The starting design was a 116-residue nanobody (VHH) modelled against a bacterial chorismate mutase. All structures and effects described here were computed, and none has been confirmed by experiment.

Target sequence: MVRGIRGAIDTPENTEKAILDSSEKLLRKMLELNQIETEAIAAIFFSLTPDLNATFPAKAARRMGLINVPLLHMQEIAVPEMMQRVIRILILANLNSDQRDIRHVYLENARQLRPDIAWEEEK

Starting nanobody: QVQLVESGGGLVQPRGSLRLSCAASGFTSEILSMSWYRQAPGKEREMVSTINIIDGSTNYSDSVKGRFTISRDNAKNTVYLHMNSLKPEDTAVYYCNALAKRGLPWGQGTQVTVSS

Folding the sequences together gives this model.
Amino acid sequence: MVRGIRGAIDTPENTEKAILDSSEKLLRKMLELNQIETEAIAAIFFSLTPDLNATFPAKAARRMGLINVPLLHMQEIAVPEMMQRVIRILILANLNSDQRDIRHVYLENARQLRPDIAWEEEK
Amino acid sequence: QVQLVESGGGLVQPRGSLRLSCAASGFTSEILSMSWYRQAPGKEREMVSTINIIDGSTNYSDSVKGRFTISRDNAKNTVYLHMNSLKPEDTAVYYCNALAKRGLPWGQGTQVTVSS
């Protein structure tokens, strides 16, 4: 059964290194928390706010070794009050989990985007 | 399944050097990349370095770039972390992690302590 996993992170600056490091950090956390096997991934979608254009975040997935996973980029809708320098990831994967049991990942300042659904690690 | 075992941790003086090893066993042909993470007391686990097993490319966190080198020995299914110019801030438990086709296994960790 196909499930969607949401993630977001903001980056400290519009540079290739910051975009790739932030994208990898977010993607690894999404895979780990949901126990996603790479063979189960149907596609990974990245969106960037308009102020992030130094590189393609999909390069982070490739440097991790995800060479057979379809990857696509999108630009976020430029709403005037939107949070700056945000990378969002949507993973479509074959999982048996119910929609409400999916652990959505919001890191750094992006935690404030979806406090209603963001997974929080307990002590 | 892929199993990971770290070794080589210990007590070292500032500016000293240490080599960590991560030996992989089991279904090692499924491994896509291997990474070193570390966790200091009271802090979140953080990425240190990653090596892509397919093309050999490497990546480092800013805090270790220029001081640490990740490498691998394909014949032994082992990844190394060569740590130079060690600082007290490098004190942590170091963990090996793999991204595999099936799973994201972690090793048990090895303690690195840089004396102050």

Residues are numbered sequentially along each chain, not by an antibody scheme. The nanobody lay across a mostly helical surface. In CDR1, L32 rested on target T38 and G65, S33 touched target M64 and hydrogen-bonded to its backbone, and S35 bonded to target R28. In CDR2, N52 bonded to the backbone of target R62, while I54 and N59 leaned on target I67 and R63, respectively.

CDR3 set L99 against target T38, M64 and L66, the backbone of K101 against target T38, R102 against target E37, and L104 against target L31 and E32. From the framework, W106 hydrogen-bonded to target E32, Y60 and D62 engaged target K17, and E44 formed a salt bridge with target R111.

A script chose the changes, and each step was compared with the template, meaning the best design up to that point.

## Step 1: S33Y and N52E

With S33Y in CDR1 and N52E in CDR2, predicted binding was much weaker. Both original side chains had hydrogen-bonded to the target backbone, at M64 and R62, and the variant had no reliable pose. A bulky ring or a new negative charge might have disturbed that close fit, but this step could not separate the two.

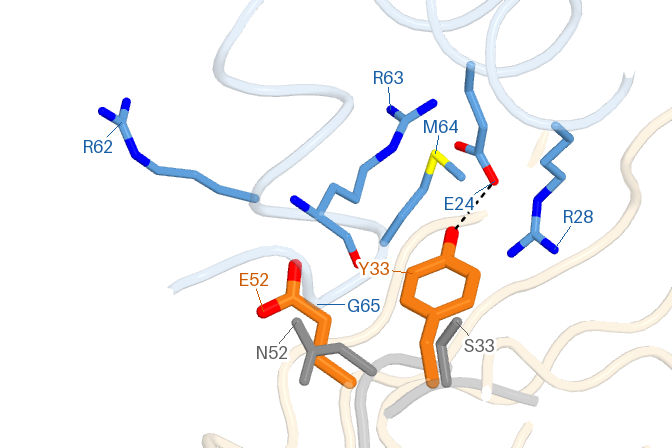
S33Y and N52E near target R62, R63 and M64, with old side chains in gray, new ones in orange and target residues in blue. The close-ups each come from a single predicted structure, whose polar contacts are dashed; the text follows the consensus of the predictions, so the two can differ.

## Step 2: K101N and L104P

The CDR3 pair K101N and L104P made the nanobody far less likely to bind, by the model. N101 kept the backbone pairing with target T38 but lacked the lysine's packing on target E39. P104 had no consistent contact where leucine had covered target L31 and E32. Proline's short reach and rigid backbone offered a plausible cause, although neither change was tested alone.

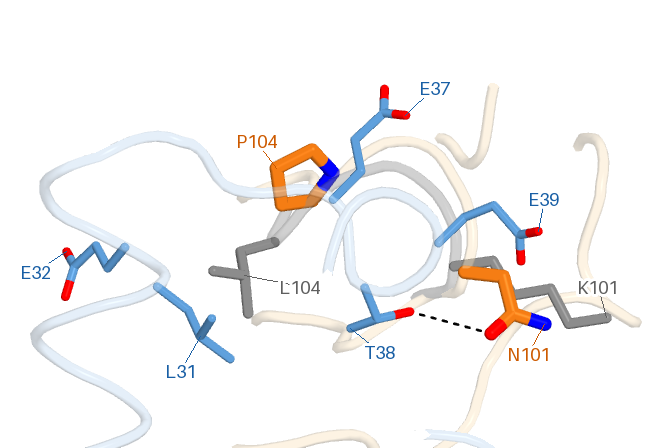
K101N and L104P with target L31, E32, T38 and E39.

## Step 3: L99N and L104F

Changing two CDR3 leucines, L99N and L104F, weakened predicted binding sharply. No dependable pose remained. L99 had covered target T38, M64 and L66, a largely nonpolar patch that would probably suit an amide poorly. Phenylalanine might also have fitted awkwardly against target L31 and E32, and the share of each change stayed unknown.

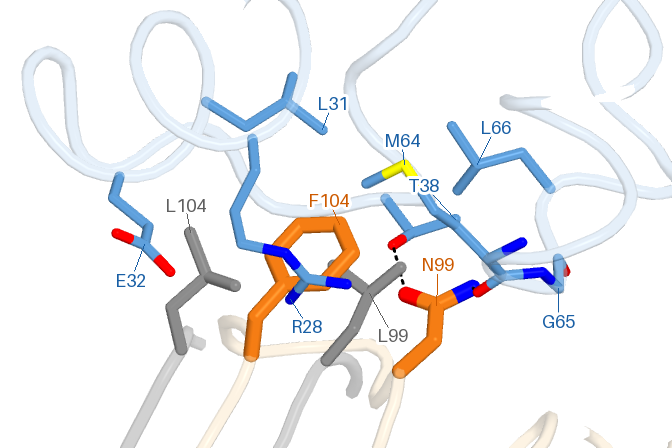
L99N and L104F beside target L31, E32, T38, M64 and L66.

## Step 4: R102G

R102G in CDR3 left predicted binding about the same. Arginine had packed on target E37, which glycine only grazed, and neighboring K101 lost a backbone hydrogen bond to target T38. Neither contact appeared essential here, despite the opposite charges of arginine and glutamate. The template stayed as it was.

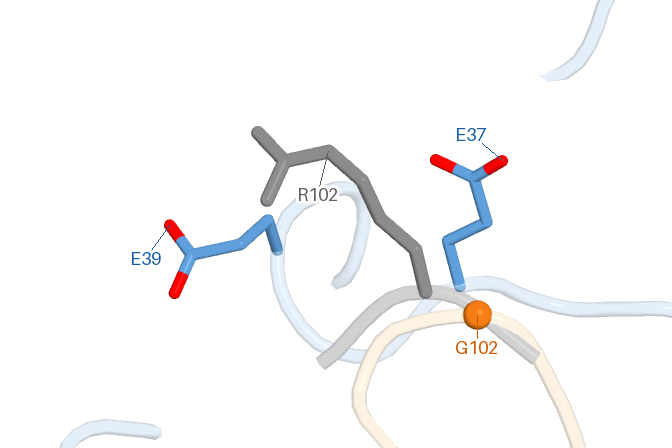
R102G near target E37 and E39.

## Step 5: L32P

By the model, the CDR1 change L32P left the design less likely to bind. Proline still touched target G65 but no longer reached target T38. CDR3 contacts shifted too: A100 gained backbone hydrogen bonds to target T38, while K101 lost one and L99 came off target T38 and L66. The new bonds apparently did not make up for the lost packing.

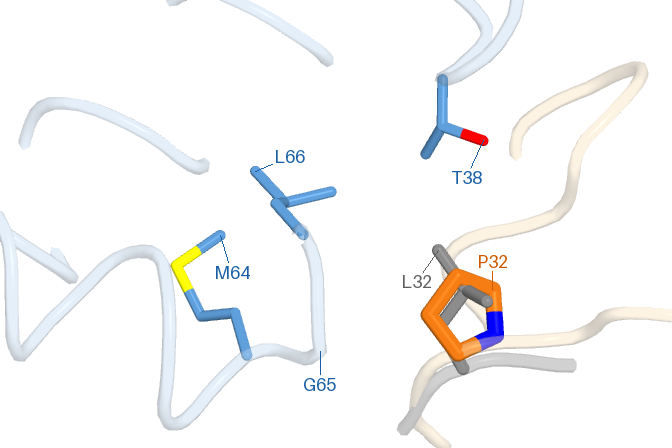
L32P with target T38, G65 and L66.

## Step 6: L104M

Predicted binding was stronger with L104M in CDR3. Methionine kept the leucine's contacts with target L31 and E32 and also reached target R28. Its longer, unbranched chain probably lay more easily along this helix, where the stems of charged residues offer nonpolar surface alongside the leucine. This design became the template.

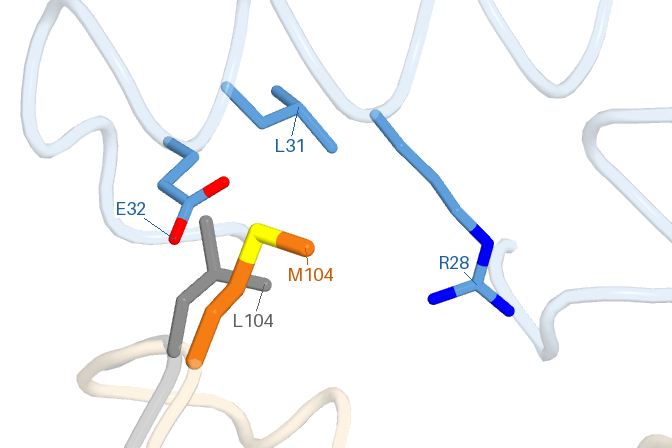
L104M against target R28, L31 and E32.

## Step 7: S33V

S33V in CDR1 made binding much less likely, by the model. Serine had touched target M64 and bonded to its backbone, whereas the valine variant could not be placed with confidence. Valine lacks the hydroxyl and branches right next to the main chain, so it may have removed the bond and crowded the site at once.

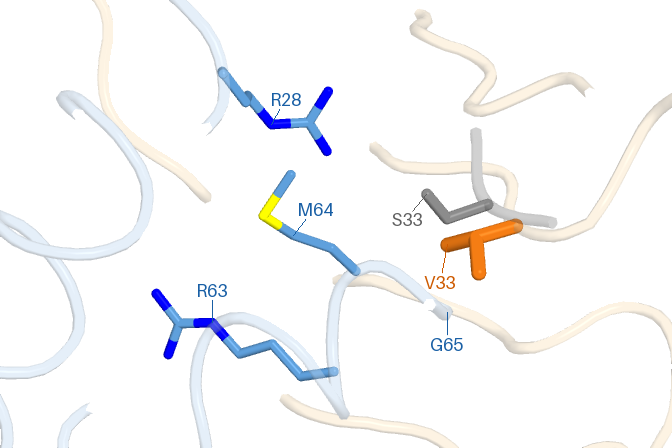
S33V near target R63, M64 and G65.

## Step 8: S33Y

S33Y, this time alone, gave far weaker predicted binding. Again no trustworthy pose emerged to replace the serine's fit against target M64. Tyrosine was therefore damaging without the N52E of step 1. Together with the valine result, this suggested that the site had little room for a branched or rigid, bulky side chain.

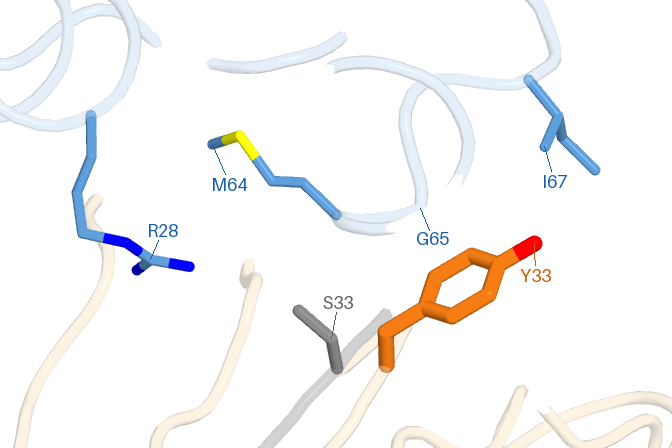
S33Y near target R28, M64 and G65.

## Step 9: S33M and I54R

Combining S33M in CDR1 with I54R in CDR2 made the nanobody more likely to bind, by the model. M33 gave up the serine's hydrogen bond but packed on target E24 as well as M64. R54 rested on target I67, as isoleucine had.

The wider interface rearranged. Binder Y37 now packed on target R28, N97 hydrogen-bonded to that arginine, and N59 bonded to target K17. Meanwhile, binder L32 lost its packing on target T38, and S35 and N52 lost their bonds to target R28 and R62.

Slender, flexible methionine may have threaded into a space that valine and tyrosine could not use, which would mean the serine's bond was replaceable. Neither change could be credited alone, and both entered the template.

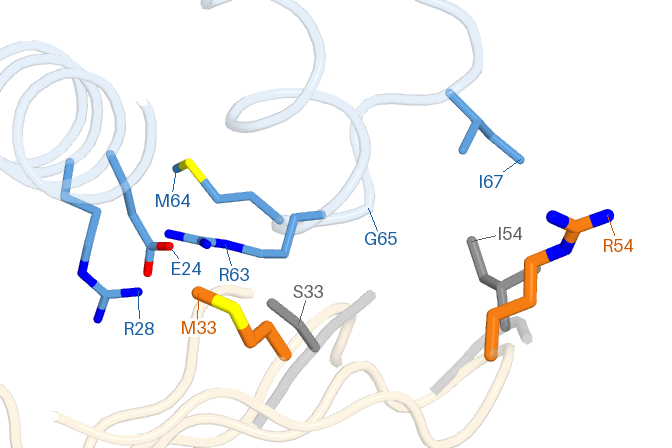
S33M and I54R with target E24, R28, M64 and I67.

## Step 10: S35Y

With S35Y in CDR1, predicted binding grew stronger. The serine had by then only brushed target R28. Tyrosine packed on both R28 and E24 of the target and hydrogen-bonded to E24, so its ring probably filled a gap while its hydroxyl found a carboxylate partner.

Binder M104 also regained packing on target L31, while R54 and N59 stopped packing on target I67 and R63. The change was carried into the template.

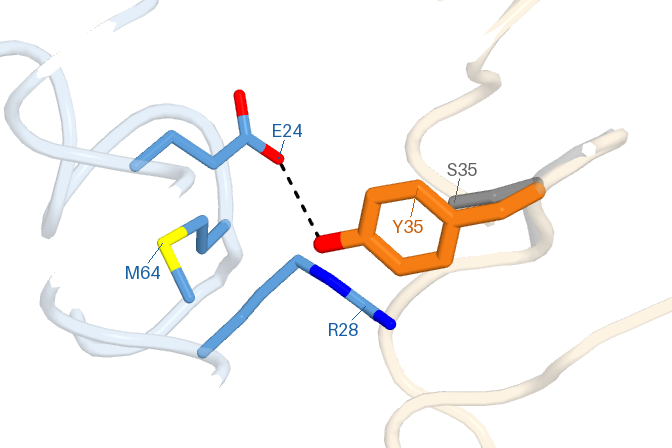
S35Y against target E24 and R28.

## Step 11: A100L

A100L in CDR3 left the design much less likely to bind, by the model. Alanine and leucine alike made only marginal contact with target T38, and K101 even recovered a backbone hydrogen bond to it. The contacts did not explain the drop. The larger side chain may have disturbed the loop itself.

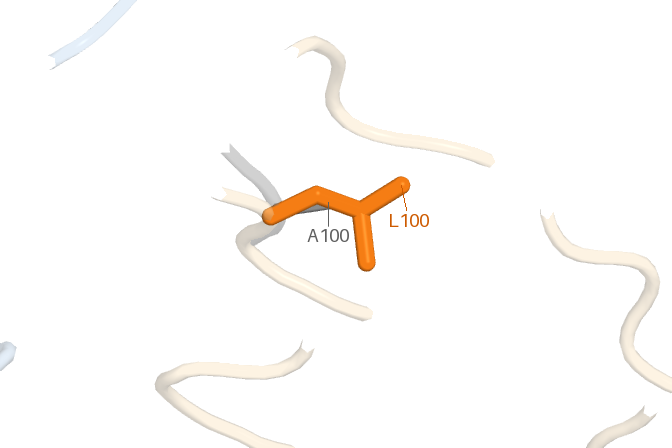
A100L, with no target residue close enough to be drawn.

## Step 12: L99S

Predicted binding fell steeply with L99S in CDR3. Leucine had packed on target M64, and with serine the pose became uncertain. A small polar side chain would leave that methionine poorly covered. This matched step 3, where asparagine had appeared at the same position, and pointed to a need for hydrophobic bulk.

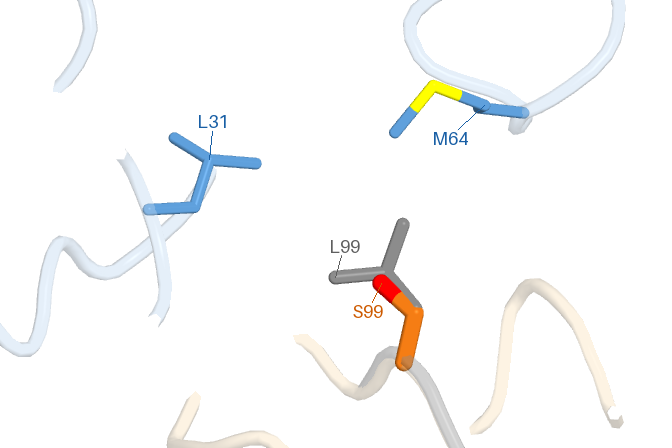
L99S near target L31 and M64, with the variant laid onto the template's pose.

## Step 13: T50N

The CDR2 change T50N made no real difference to predicted binding. Threonine and asparagine both sat at the fringe of target E24. Binder N59 lost its hydrogen bond to target K17 without evident cost. Position 50 seemed to tolerate this polar swap, and the template kept its threonine.

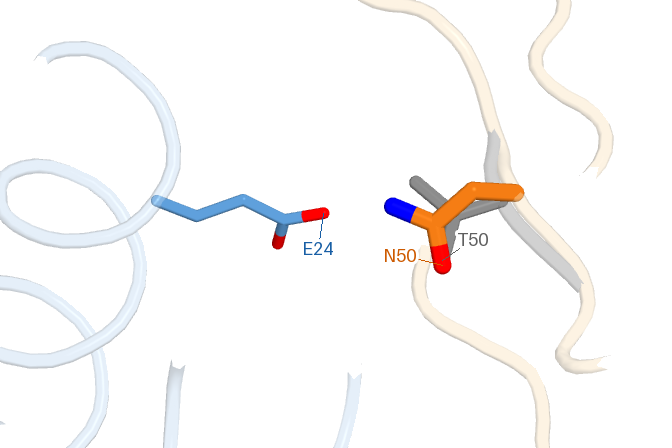
T50N beside target E24.

## Step 14: N59V

After N59V in CDR2, the nanobody was far less likely to bind, by the model. The asparagine had hydrogen-bonded to target K17 and D21, and the valine variant found no convincing pose. An amide can both accept from lysine and donate to aspartate, while valine's side chain can do neither. Since the K17 bond had been expendable in step 13, losing the D21 bond or setting a nonpolar group among these charges may have mattered more.

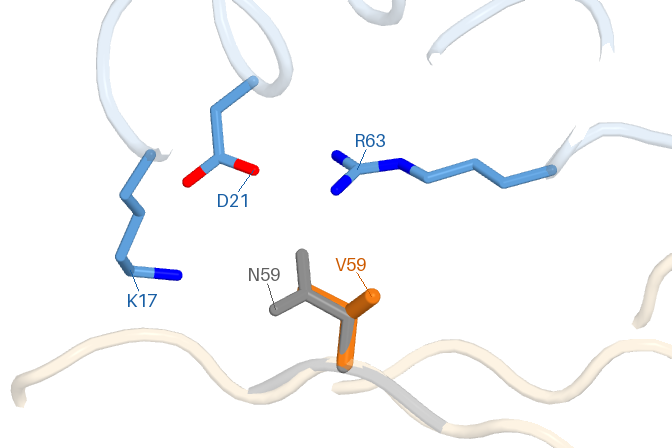
N59V near target K17, D21 and R63, with the variant laid onto the template's pose.

## Step 15: A100T

Predicted binding was essentially unchanged by A100T in CDR3. Like alanine, threonine scarcely reached target T38. Set beside step 11, this suggested that the position accepted a modest side chain more readily than a long hydrophobic one. The change was not carried forward.

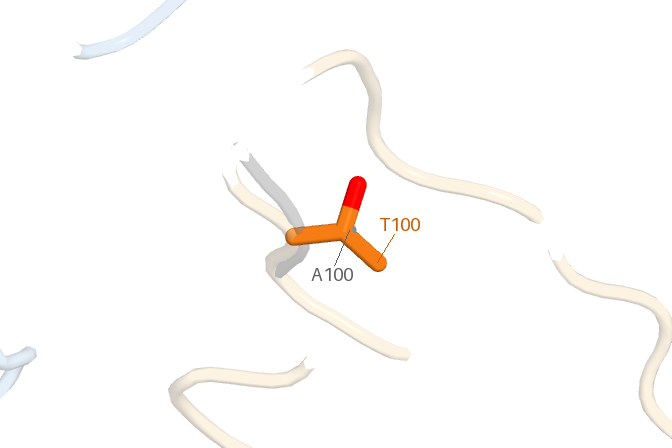
A100T, with no target residue near enough to be shown.

## Step 16: L32Y and R54E

L32Y in CDR1 with R54E in CDR2 produced much weaker predicted binding. Leucine had lightly touched target T38 and the M64 to L66 stretch, while tyrosine packed on T38 and hydrogen-bonded to it. R54 had skimmed target I67, and glutamate made no lasting contact.

The added contacts thus gave no account of the loss. The ring's bulk or the charge reversal could have been responsible, and the pairing left that open.

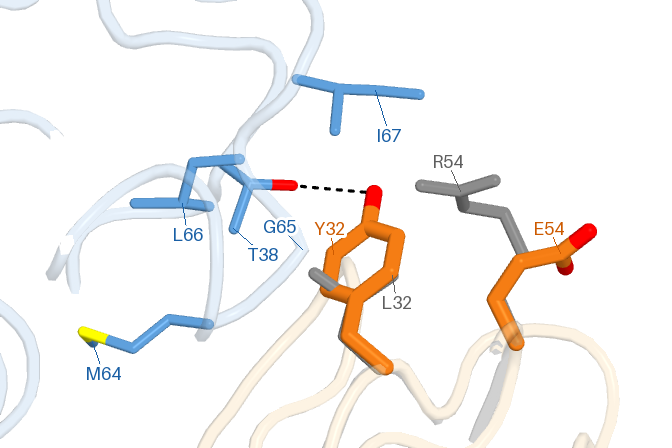
L32Y and R54E with target T38, M64, G65, L66 and I67.

## Step 17: R102N

By the model, R102N in CDR3 made binding far less likely. Arginine had packed on target E37, and the asparagine variant had no well-defined pose. Loss of that contact was an incomplete explanation, because glycine had been tolerated in step 4. Asparagine may have favored a different loop shape, or the later template may have depended more on the arginine.

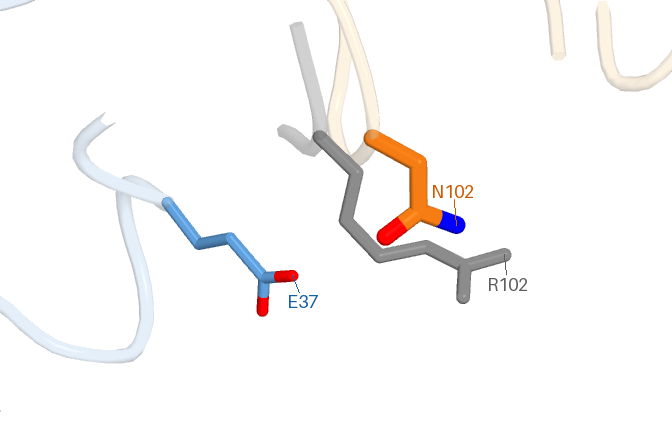
R102N near target E37, with the variant laid onto the template's pose.

## The final design

The best design was the template from step 10, carrying S33M, S35Y, I54R and L104M. Its predicted binding was much stronger than that of the starting nanobody, and its interface was modelled with confidence.

Final nanobody: QVQLVESGGGLVQPRGSLRLSCAASGFTSEILMMYWYRQAPGKEREMVSTINIRDGSTNYSDSVKGRFTISRDNAKNTVYLHMNSLKPEDTAVYYCNALAKRGMPWGQGTQVTVSS

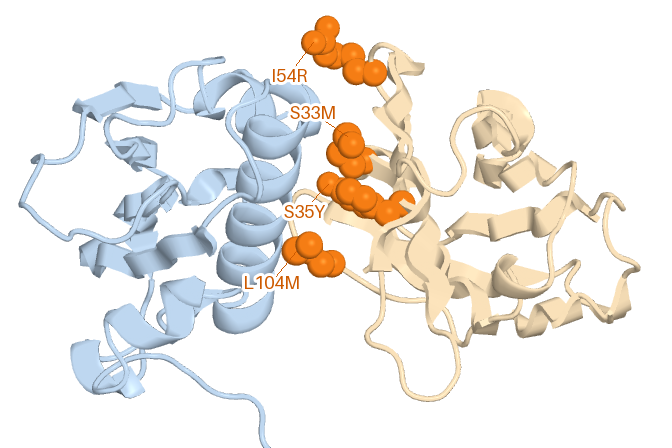
The whole final complex, with the target in pale blue, the binder in pale orange and the side chains that differ from the start as orange spheres.

## What the predictions favored

The predictions favored a binder that covered the target's helical stretch from E24 to E32 with long or aromatic side chains. Binder Y35 bonded to target E24 and packed on R28, and M104 spanned target R28, L31 and E32. Around them, binder Y37 and N97 hydrogen-bonded to target R28, and W106 to target E32. Target M64 called for hydrophobic cover, supplied by binder L99 and the flexible, unbranched M33.

Polar contacts held the edges. Binder N59 offered an amide to target K17 and D21, and N52 bonded to the backbone of target R63. The backbones of binder Y60 and K101 met target K17 and T38, respectively, and R102 lay against target E37.

On the binder, the predictions argued against valine or tyrosine at 33, a small polar residue at 99, valine at 59, proline at 32, leucine at 100 and asparagine at 102. The pairs K101N with L104P and L32Y with R54E were also disfavored, without a clear culprit. Modest swaps at 50 and 100 brought no predicted gain, and the best-supported improvements came from side chains that extended the packing around target R28.